A tryptophan on a β-strand of tRNA selenocysteine 1-associated protein 1 lies at the centre of the site considered here, with loops and a helical surface nearby. The binder is an antibody Fv. All structures and effects on binding are computed, and however reasonable they look, none has been measured.

Target sequence: MAASLWMGDLEPYMDENFISRAFATMGETVMSVKIIRNRLTGIPAGYCFVEFADLATAEKCLHKINGKPLPGATPLLSLQLPHLGS

Starting Fv: VH: EVQLVESGGGLVQPGRSLRLSCTASGFTLSDHSMSWVRQAPGKGLEWVAEIKNEALDYHTEYAESVKGRFTISRDDSKSIVYLQMNSLRTEDTALYYCTRMKPVMGIRIRGSDRYKPVWGKGTTVTVSS VL: DIQMTQSPSSVSASVGDRVTITCRASQSIGKFLNWYQQKPGKAPKLLIYAASFLESGVPSRFSGSGSGTDFTLTISSLQPEDFASYFCQQSFNTPYTFGGGTKVEME

Predicted structure:
């Protein structure tokens, strides 16, 4: 049974392909990625839905990456984080 | 400052109607799903209804106890969420909270505060003869 | 609908005590379970989501565990500000039902 996860805190460069490759890098195949956009302006809302083949895979991915950057992510403020500590 | 303010509560007789309003400020309402949760005096919490944003076709869900009597709606241009309560019963007596709940079944890849839960202070509905 | 049975309904405890609250779902909900704290006259505050993740700003003395149908909230060393009511909520399927609550009160 397919399962979808909400995934937030997206950066503007994180399109559907970026997100699919990030999961593939972790050894997980996603069925689809839907980035949520304002229907009038097209501006991304900063989150997406990621569909997995089953709930077990979705739960594994949740526990693997929640609170952590996606593989390949470049933090928006990465040059500032060393100054503030990370 | 992120804030939710409920209004429209009051004392009504069984069988009557009320409309609750929830005014959102400090965040873009149209980015979020919104919910109503109620709490009868001295009792626990009861989830009542949810409305998705436009990107999710304004899909709604209801607790079985209110289905067919209550309607959740939103006006994103005014930053308001509504709960229309028809055919009120004494068991609907409660403090009604408007809330922006944490997204269910969700991953936060940074842990930002953008999707942190927000609750209002509630508005009281009393249904009695 | 998924029923959430919470126990105990109340517990008397002292500062420094370890407090354990349990929540049982009528069907498997995986790990999709939240814990809330509510003080008198205040709105609920999210403590734990997805069974075991601490919400931002929540002290580390709070922890959650469990999967499937049986879940536990633990306060490792009770503090004065922890006297409150606690609710579980399943976040797996609508309606997102709550447990009946547990009142933690001073002995």
């Amino acid at each position: 049974m397919a399962a979808s996860l909400w995934m937030g805190d997206l950066e503007p460069y994180m399109d559907e392909n970026f997100i699919s490759r990030a999961f593939a890098t972790m050894g997980e195949t996603v069925m689809s990625v839907k980035i949520i956009r304002n229907r009038l302006t097209g501006i991304p809302a900063g989150y997406c839905f990621v569909e997995f083949a089953d709930l077990a895979t979705a739960e594994k991915c949740l526990h693997k990456i929640n609170g952590k950057p996606l593989p390949g992510a470049t933090p928006l403020l990465s040059l500032q984080l060393p100054h503030l500590g990370s | 400052e992120v804030q939710l303010v409920e209004s429209g509560g009051g004392l009504v007789q069984p069988g009557r109607s009320l409309r609750l309003s929830c005014t959102a400020s400090g965040f873009t309402l149209s980015d979020h799903s919104m919910s109503w949760v109620r709490q009868a005096p001295g009792k626990g919490l009861e989830w009542v209804a949810e409305i998705k944003n436009e990107a999710l076709d304004y899909h709604t869900e209801y607790a079985e106890s209110v289905k067919g009597r209550f309607t959740i709606s939103r006006d994103d241009s005014k930053s308001i969420v509504y709960l229309q309560m028809n055919s009120l019963r004494t068991e609907d007596t409660a403090l009604y909270y408007c809330t922006r709940m944490k997204p269910v079944m969700g991953i936060r890849i940074r842990g930002s505060d953008r999707y942190k839960p927000v609750w209002g202070k509630g508005t009281t509905v009393t249904v009695s003869s | 609908d998924i029923q959430m049975t919470q126990s105990p309904s109340s517990v008397s405890a002292s500062v420094g005590d370890r407090v354990t609250i349990t929540c049982r779902a009528s069907q498997s909900i995986g790990k999709f379970l939240n814990w809330y704290q509510q003080k008198p006259g205040k709105a609920p505050k999210l403590l734990i989501y997805a069974a075991s993740f601490l919400e931002s700003g929540v002290p580390s003395r709070f922890s959650g565990s469990g999967s499937g149908t049986d879940f536990t909230l633990t306060i490792s060393s009770l503090q004065p500000e922890d006297f409150a009511s606690y609710f579980c909520q399943q976040s797996f399927n609508t309606p997102y039902t709550f447990g009946g609550g547990t009142k933690v009160e001073m002995e």

Binder residues carry the prefix H: (heavy chain) or L: (light chain), while target residues have none. Numbering runs sequentially along each chain and follows no antibody scheme. Each variant is built on and compared with the baseline, the best design up to that point.

## Variant 1

With L:F53L and L:F92V, predicted affinity is lower, and the starting design remains the baseline. There, L:Phe53 in CDR-L2 rests against His63 and Asn66, and L:Phe92 in CDR-L3 against Leu55. Smaller side chains may cover this largely helical surface less well, but the variant cannot be placed reliably.

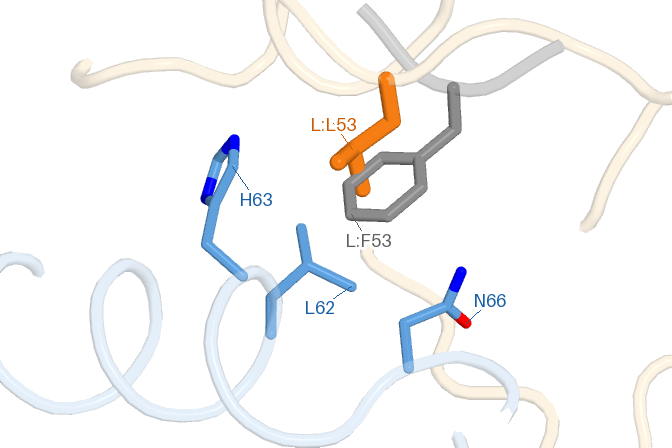
L:F53L beside Leu62, His63 and Asn66, with the old side chain gray, the new one orange and target residues blue. Throughout, dashed lines are the polar contacts of just the one model drawn; the discussion ignores those that don't recur across predictions.

## Variant 2

H:S112K is predicted to weaken binding. H:Ser112 in CDR-H3 hydrogen-bonds to Asp9. Lysine's position is unresolved, but the result suggests that a short hydroxyl suits this spot better than a long cation, even beside an acid.

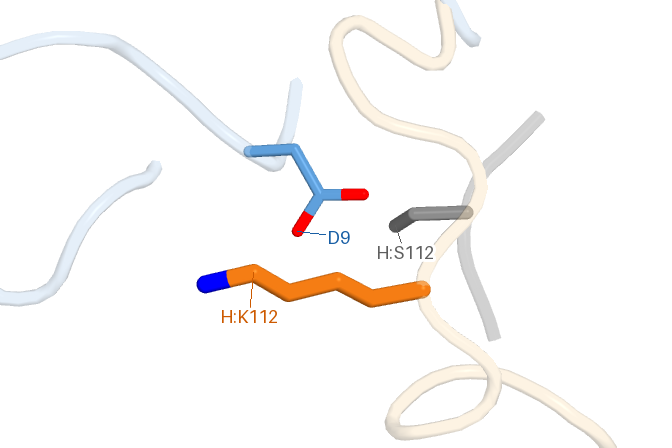
H:S112K next to Asp9.

## Variant 3

Together, H:I107T and H:I109H are predicted to destabilize the complex severely. H:Ile107 sits among Leu5, Met7, Leu62 and Ile65, while H:Ile109 meets Met7, Asp9, Leu10, Met14 and Leu70. No dependable structure emerges, though polar groups probably fit these mostly hydrophobic surroundings poorly.

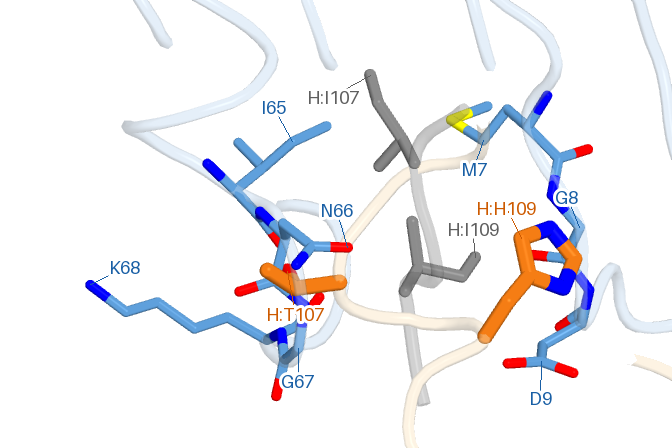
H:I107T and H:I109H, laid onto the baseline pose, near Met7, Asp9 and Ile65.

## Variant 4

Predicted affinity increases with H:I109L and L:S52F, and both enter the baseline. H:Leu109 keeps Met7, Met14 and Leu70, gives up Asp9 and Leu10, and adds a backbone hydrogen bond with Gly8. L:Phe52 covers His63, which the serine only grazes, while L:Lys31 and L:Phe53 lose that histidine and H:Asn53 loses its bond to Tyr47. Either mutation could account for the gain.

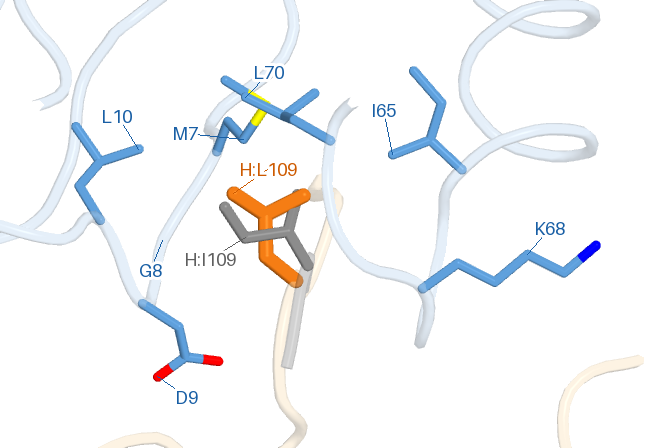
H:I109L among Met7, Gly8, Leu10 and Leu70.

## Variant 5

L:F53L alone makes predicted affinity much lower. In this baseline the phenylalanine lies against Leu62 and Asn66. The leucine variant has no trustworthy pose, but its size and shape presumably cannot replace the flat ring.

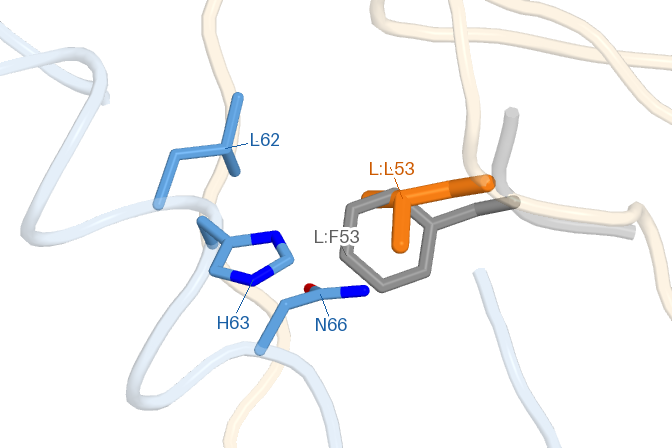
L:F53L near Leu62, His63 and Asn66.

## Variant 6

The modelled interface improves with H:R108L and the reversion L:F52S, and both are carried forward. H:Leu108 retains the arginine's contact with Trp6 and its main-chain bonds to Asn66 and Gly67, and also touches Gly8. With L:Ser52 restored, L:Lys31 and L:Phe53 regain His63, and the H:Ser112 backbone now bonds to Asp9. Leucine may suit the surface beside Trp6, although the mutations' effects cannot be separated.

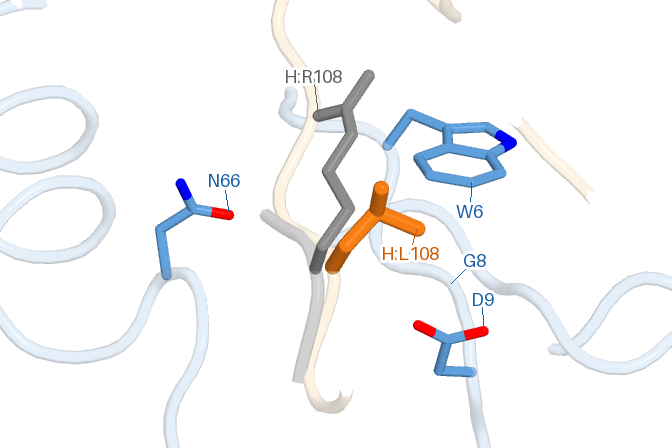
H:R108L beside Trp6, Gly8, Asp9 and Asn66.

## Variant 7

Combining H:D113I with L:F53H is predicted to weaken binding greatly. H:Asp113 has no persistent target contact, whereas L:Phe53 spans Leu62, His63 and Asn66. The smaller, more polar histidine is a plausible cause, but without a reliable model an effect on CDR-H3 shape is also possible.

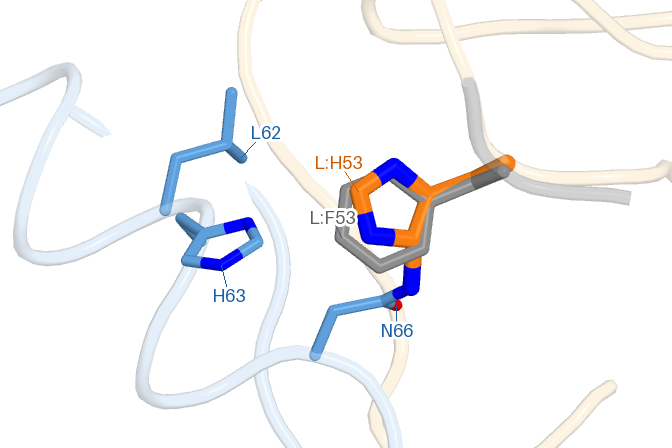
L:F53H facing Leu62, His63 and Asn66.

## Variant 8

Predicted affinity decreases with L:F32A. The CDR-L1 ring contacts Leu5, Glu59 and Leu62, while alanine scarcely reaches Glu59. New packing by H:Ala55 on Ile36 and by H:Met105 on Ala58 and Glu59 apparently fails to compensate.

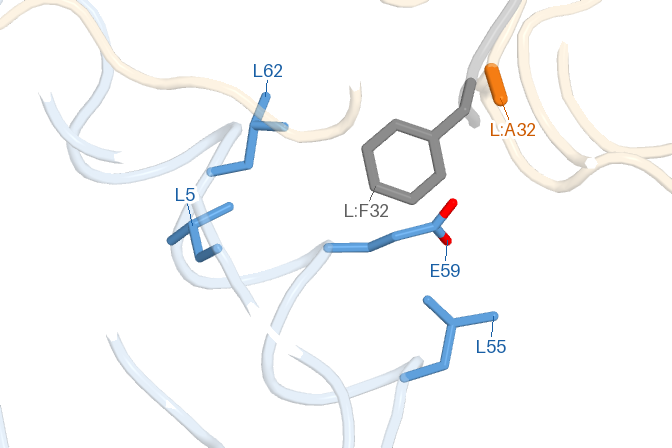
L:F32A among Leu5, Leu55, Glu59 and Leu62.

## Variant 9

The modelled interface deteriorates sharply with L:F53Q. Glutamine loses Leu62 and only brushes His63 and Asn66, suggesting that a flexible amide cannot supply the broad nonpolar face this patch favors.

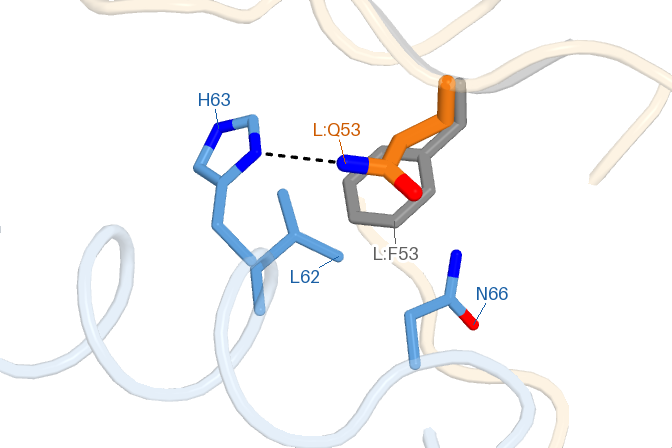
L:F53Q beside Leu62, His63 and Asn66.

## Variant 10

H:N53E is predicted to strengthen binding greatly and joins the baseline. The CDR-H2 asparagine is by now only in marginal contact with Tyr47, whereas glutamate forms a hydrogen bond to it. Its extra length and charged carboxylate probably make it a better acceptor for the tyrosine hydroxyl.

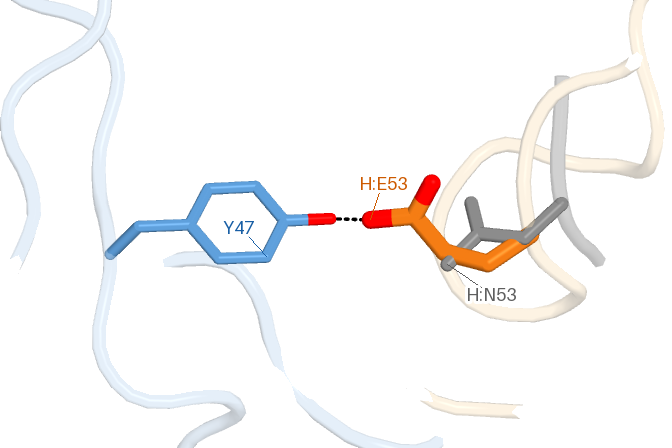
H:N53E next to Tyr47.

## Variant 11

With H:G106E and L:F53Y, predicted affinity is far lower. H:Gly106 passes close to Trp6, Leu62 and Asn66, where glutamate may lack room, and tyrosine adds a hydroxyl to the ring lying on Leu62, His63 and Asn66. Either could interfere, and the variant's geometry is too uncertain to decide.

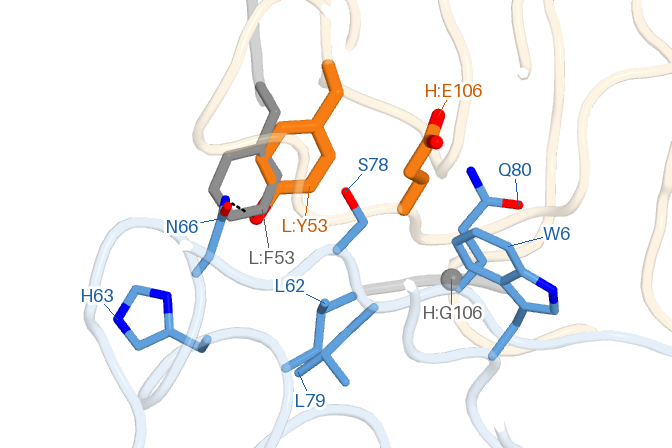
L:F53Y and H:G106E near Trp6, Leu62, His63 and Asn66.

## Variant 12

H:D57N leaves predicted affinity about the same and is not retained. A salt bridge to Arg39 becomes a hydrogen bond, and H:Glu54 gains a bond to the Arg39 backbone. The charge at H:57 therefore seems dispensable when polar contact persists.

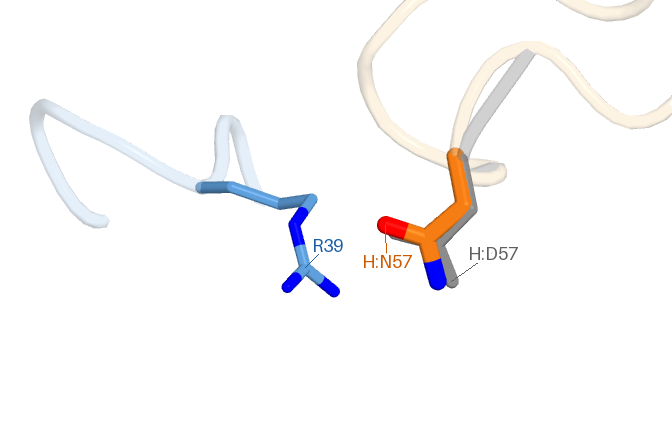
H:D57N beside Arg39.

## Variant 13

H:Y115L with L:F32Y is predicted to destabilize the complex markedly. H:Leu115 still meets Trp6, but L:Tyr32 exchanges Leu5, Glu59 and Leu62 for Leu55 and a bond to the Ser4 backbone. The Fv shifts, parting H:Glu54 from Arg39, H:Ile107 from Met7 and the H:Leu108 backbone from Asn66. This displacement may explain the loss, whichever mutation drives it.

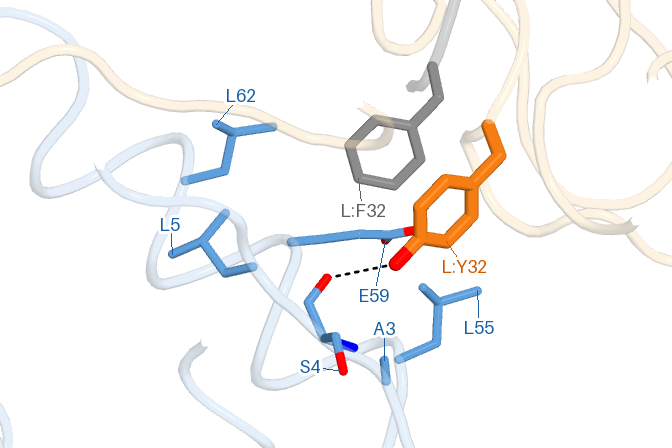
L:F32Y among Ser4, Leu5, Leu55, Glu59 and Leu62.

## Variant 14

Predicted affinity decreases steeply with H:M105Y and H:L108V. H:Tyr105 gains contact with Leu5, but H:Val108 no longer reaches Trp6 or Gly8. Despite some new packing elsewhere, the H:Arg110 and H:Gly111 backbones release Asp9, and H:Glu54 leaves Arg39. Either the short, β-branched valine or the bulky tyrosine could be distorting the loop.

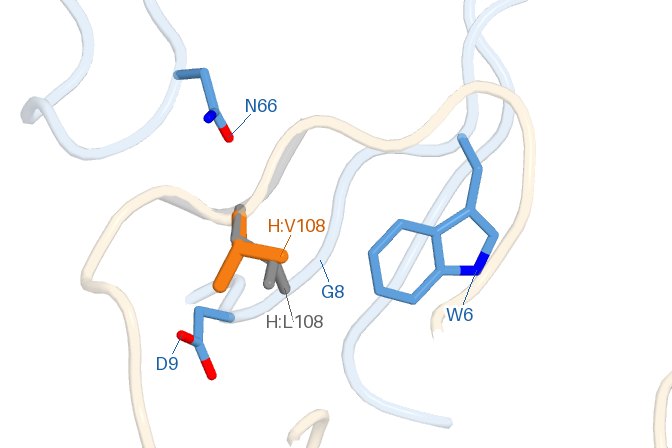
H:L108V near Trp6, Gly8, Asp9 and Asn66.

## Variant 15

H:L109S is predicted to weaken binding substantially. Serine keeps the main-chain bond with Gly8 and adds bonds to the Gly8 and Asp9 backbones, but abandons Met7, Met14 and Leu70. L:Phe53 also loses Leu62. The added hydrogen bonds appear unable to repay the lost hydrophobic burial.

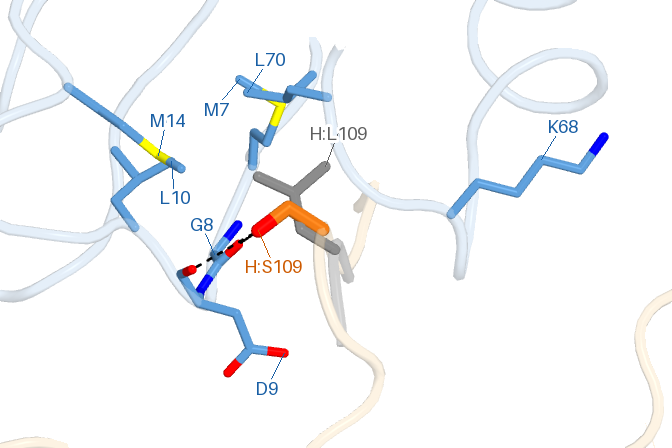
H:L109S among Met7, Gly8, Asp9, Met14 and Leu70.

## Variant 16

The modelled interface deteriorates with H:E54D and H:L109W. H:Asp54 forms a salt bridge with Arg39. H:Trp109 keeps Met14 and Leu70 and reaches Asp9, Pro69 and Ala73, but loses Met7 and the Gly8 bond, while the H:Arg110 backbone lets go of Asp9. The indole may be too large to sit as leucine does, though its effect is not isolated.

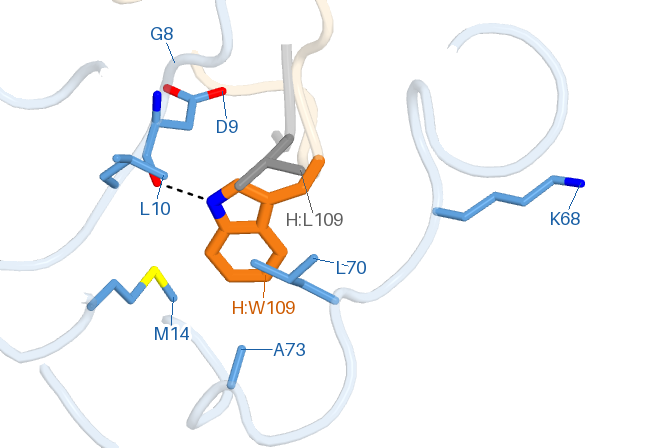
H:L109W near Gly8, Asp9, Met14, Leu70 and Ala73.

## Variant 17

H:L108T and H:L109N give a much lower predicted affinity. Threonine trades Trp6 and Gly8 for Asp9. Asparagine bonds to the Asp9 and Leu70 backbones and still touches Met14, but no longer packs against Met7 or Leu70. Again, polar contacts seem a poor substitute for nonpolar ones.

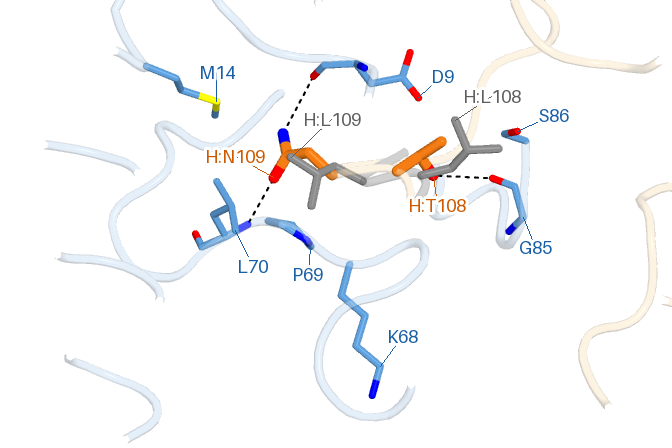
H:L109N and H:L108T beside Asp9, Met14 and Leu70.

## The resulting design

The best design overall is variant 10, which differs from the start by H:N53E, H:R108L and H:I109L. Its predicted affinity is far higher, and its interface is modelled with confidence.

Final Fv: VH: EVQLVESGGGLVQPGRSLRLSCTASGFTLSDHSMSWVRQAPGKGLEWVAEIKEEALDYHTEYAESVKGRFTISRDDSKSIVYLQMNSLRTEDTALYYCTRMKPVMGILLRGSDRYKPVWGKGTTVTVSS VL: DIQMTQSPSSVSASVGDRVTITCRASQSIGKFLNWYQQKPGKAPKLLIYAASFLESGVPSRFSGSGSGTDFTLTISSLQPEDFASYFCQQSFNTPYTFGGGTKVEME

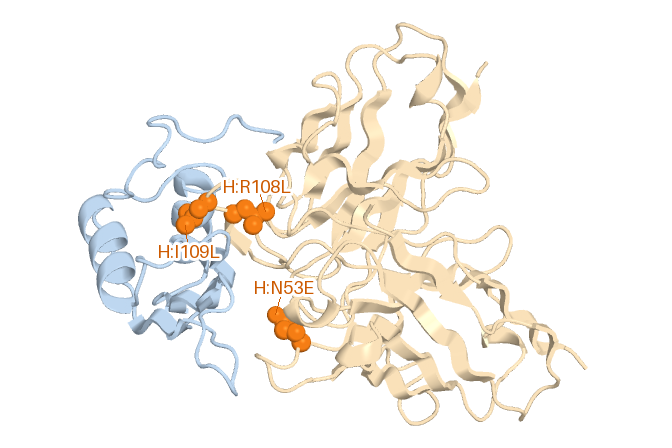
The whole final complex, with the target pale blue, the binder pale orange and side chains that differ from the start as orange spheres.

The predictions favor a CDR-H3 whose backbone pairs with Trp6, Gly8 and Gly67 while presenting aliphatic side chains: isoleucine at H:107, leucine at H:108 against Trp6, and leucine at H:109 among Met7, Met14 and Leu70. Of these, H:109 has the most direct support. Around this core they favor phenylalanine at L:32 and L:53 against the helix, glutamate at H:53 for Tyr47, and serine at H:112 for Asp9. Either aspartate or asparagine serves at H:57.

They disfavor polar residues at H:107 through H:109, lysine at H:112, and every tested replacement of L:Phe32 or L:Phe53. Glutamate at H:106, valine at H:108 and tryptophan at H:109 also look unpromising, although each appears only alongside another mutation. In these models, an added hydrogen bond does not make up for giving up hydrophobic packing.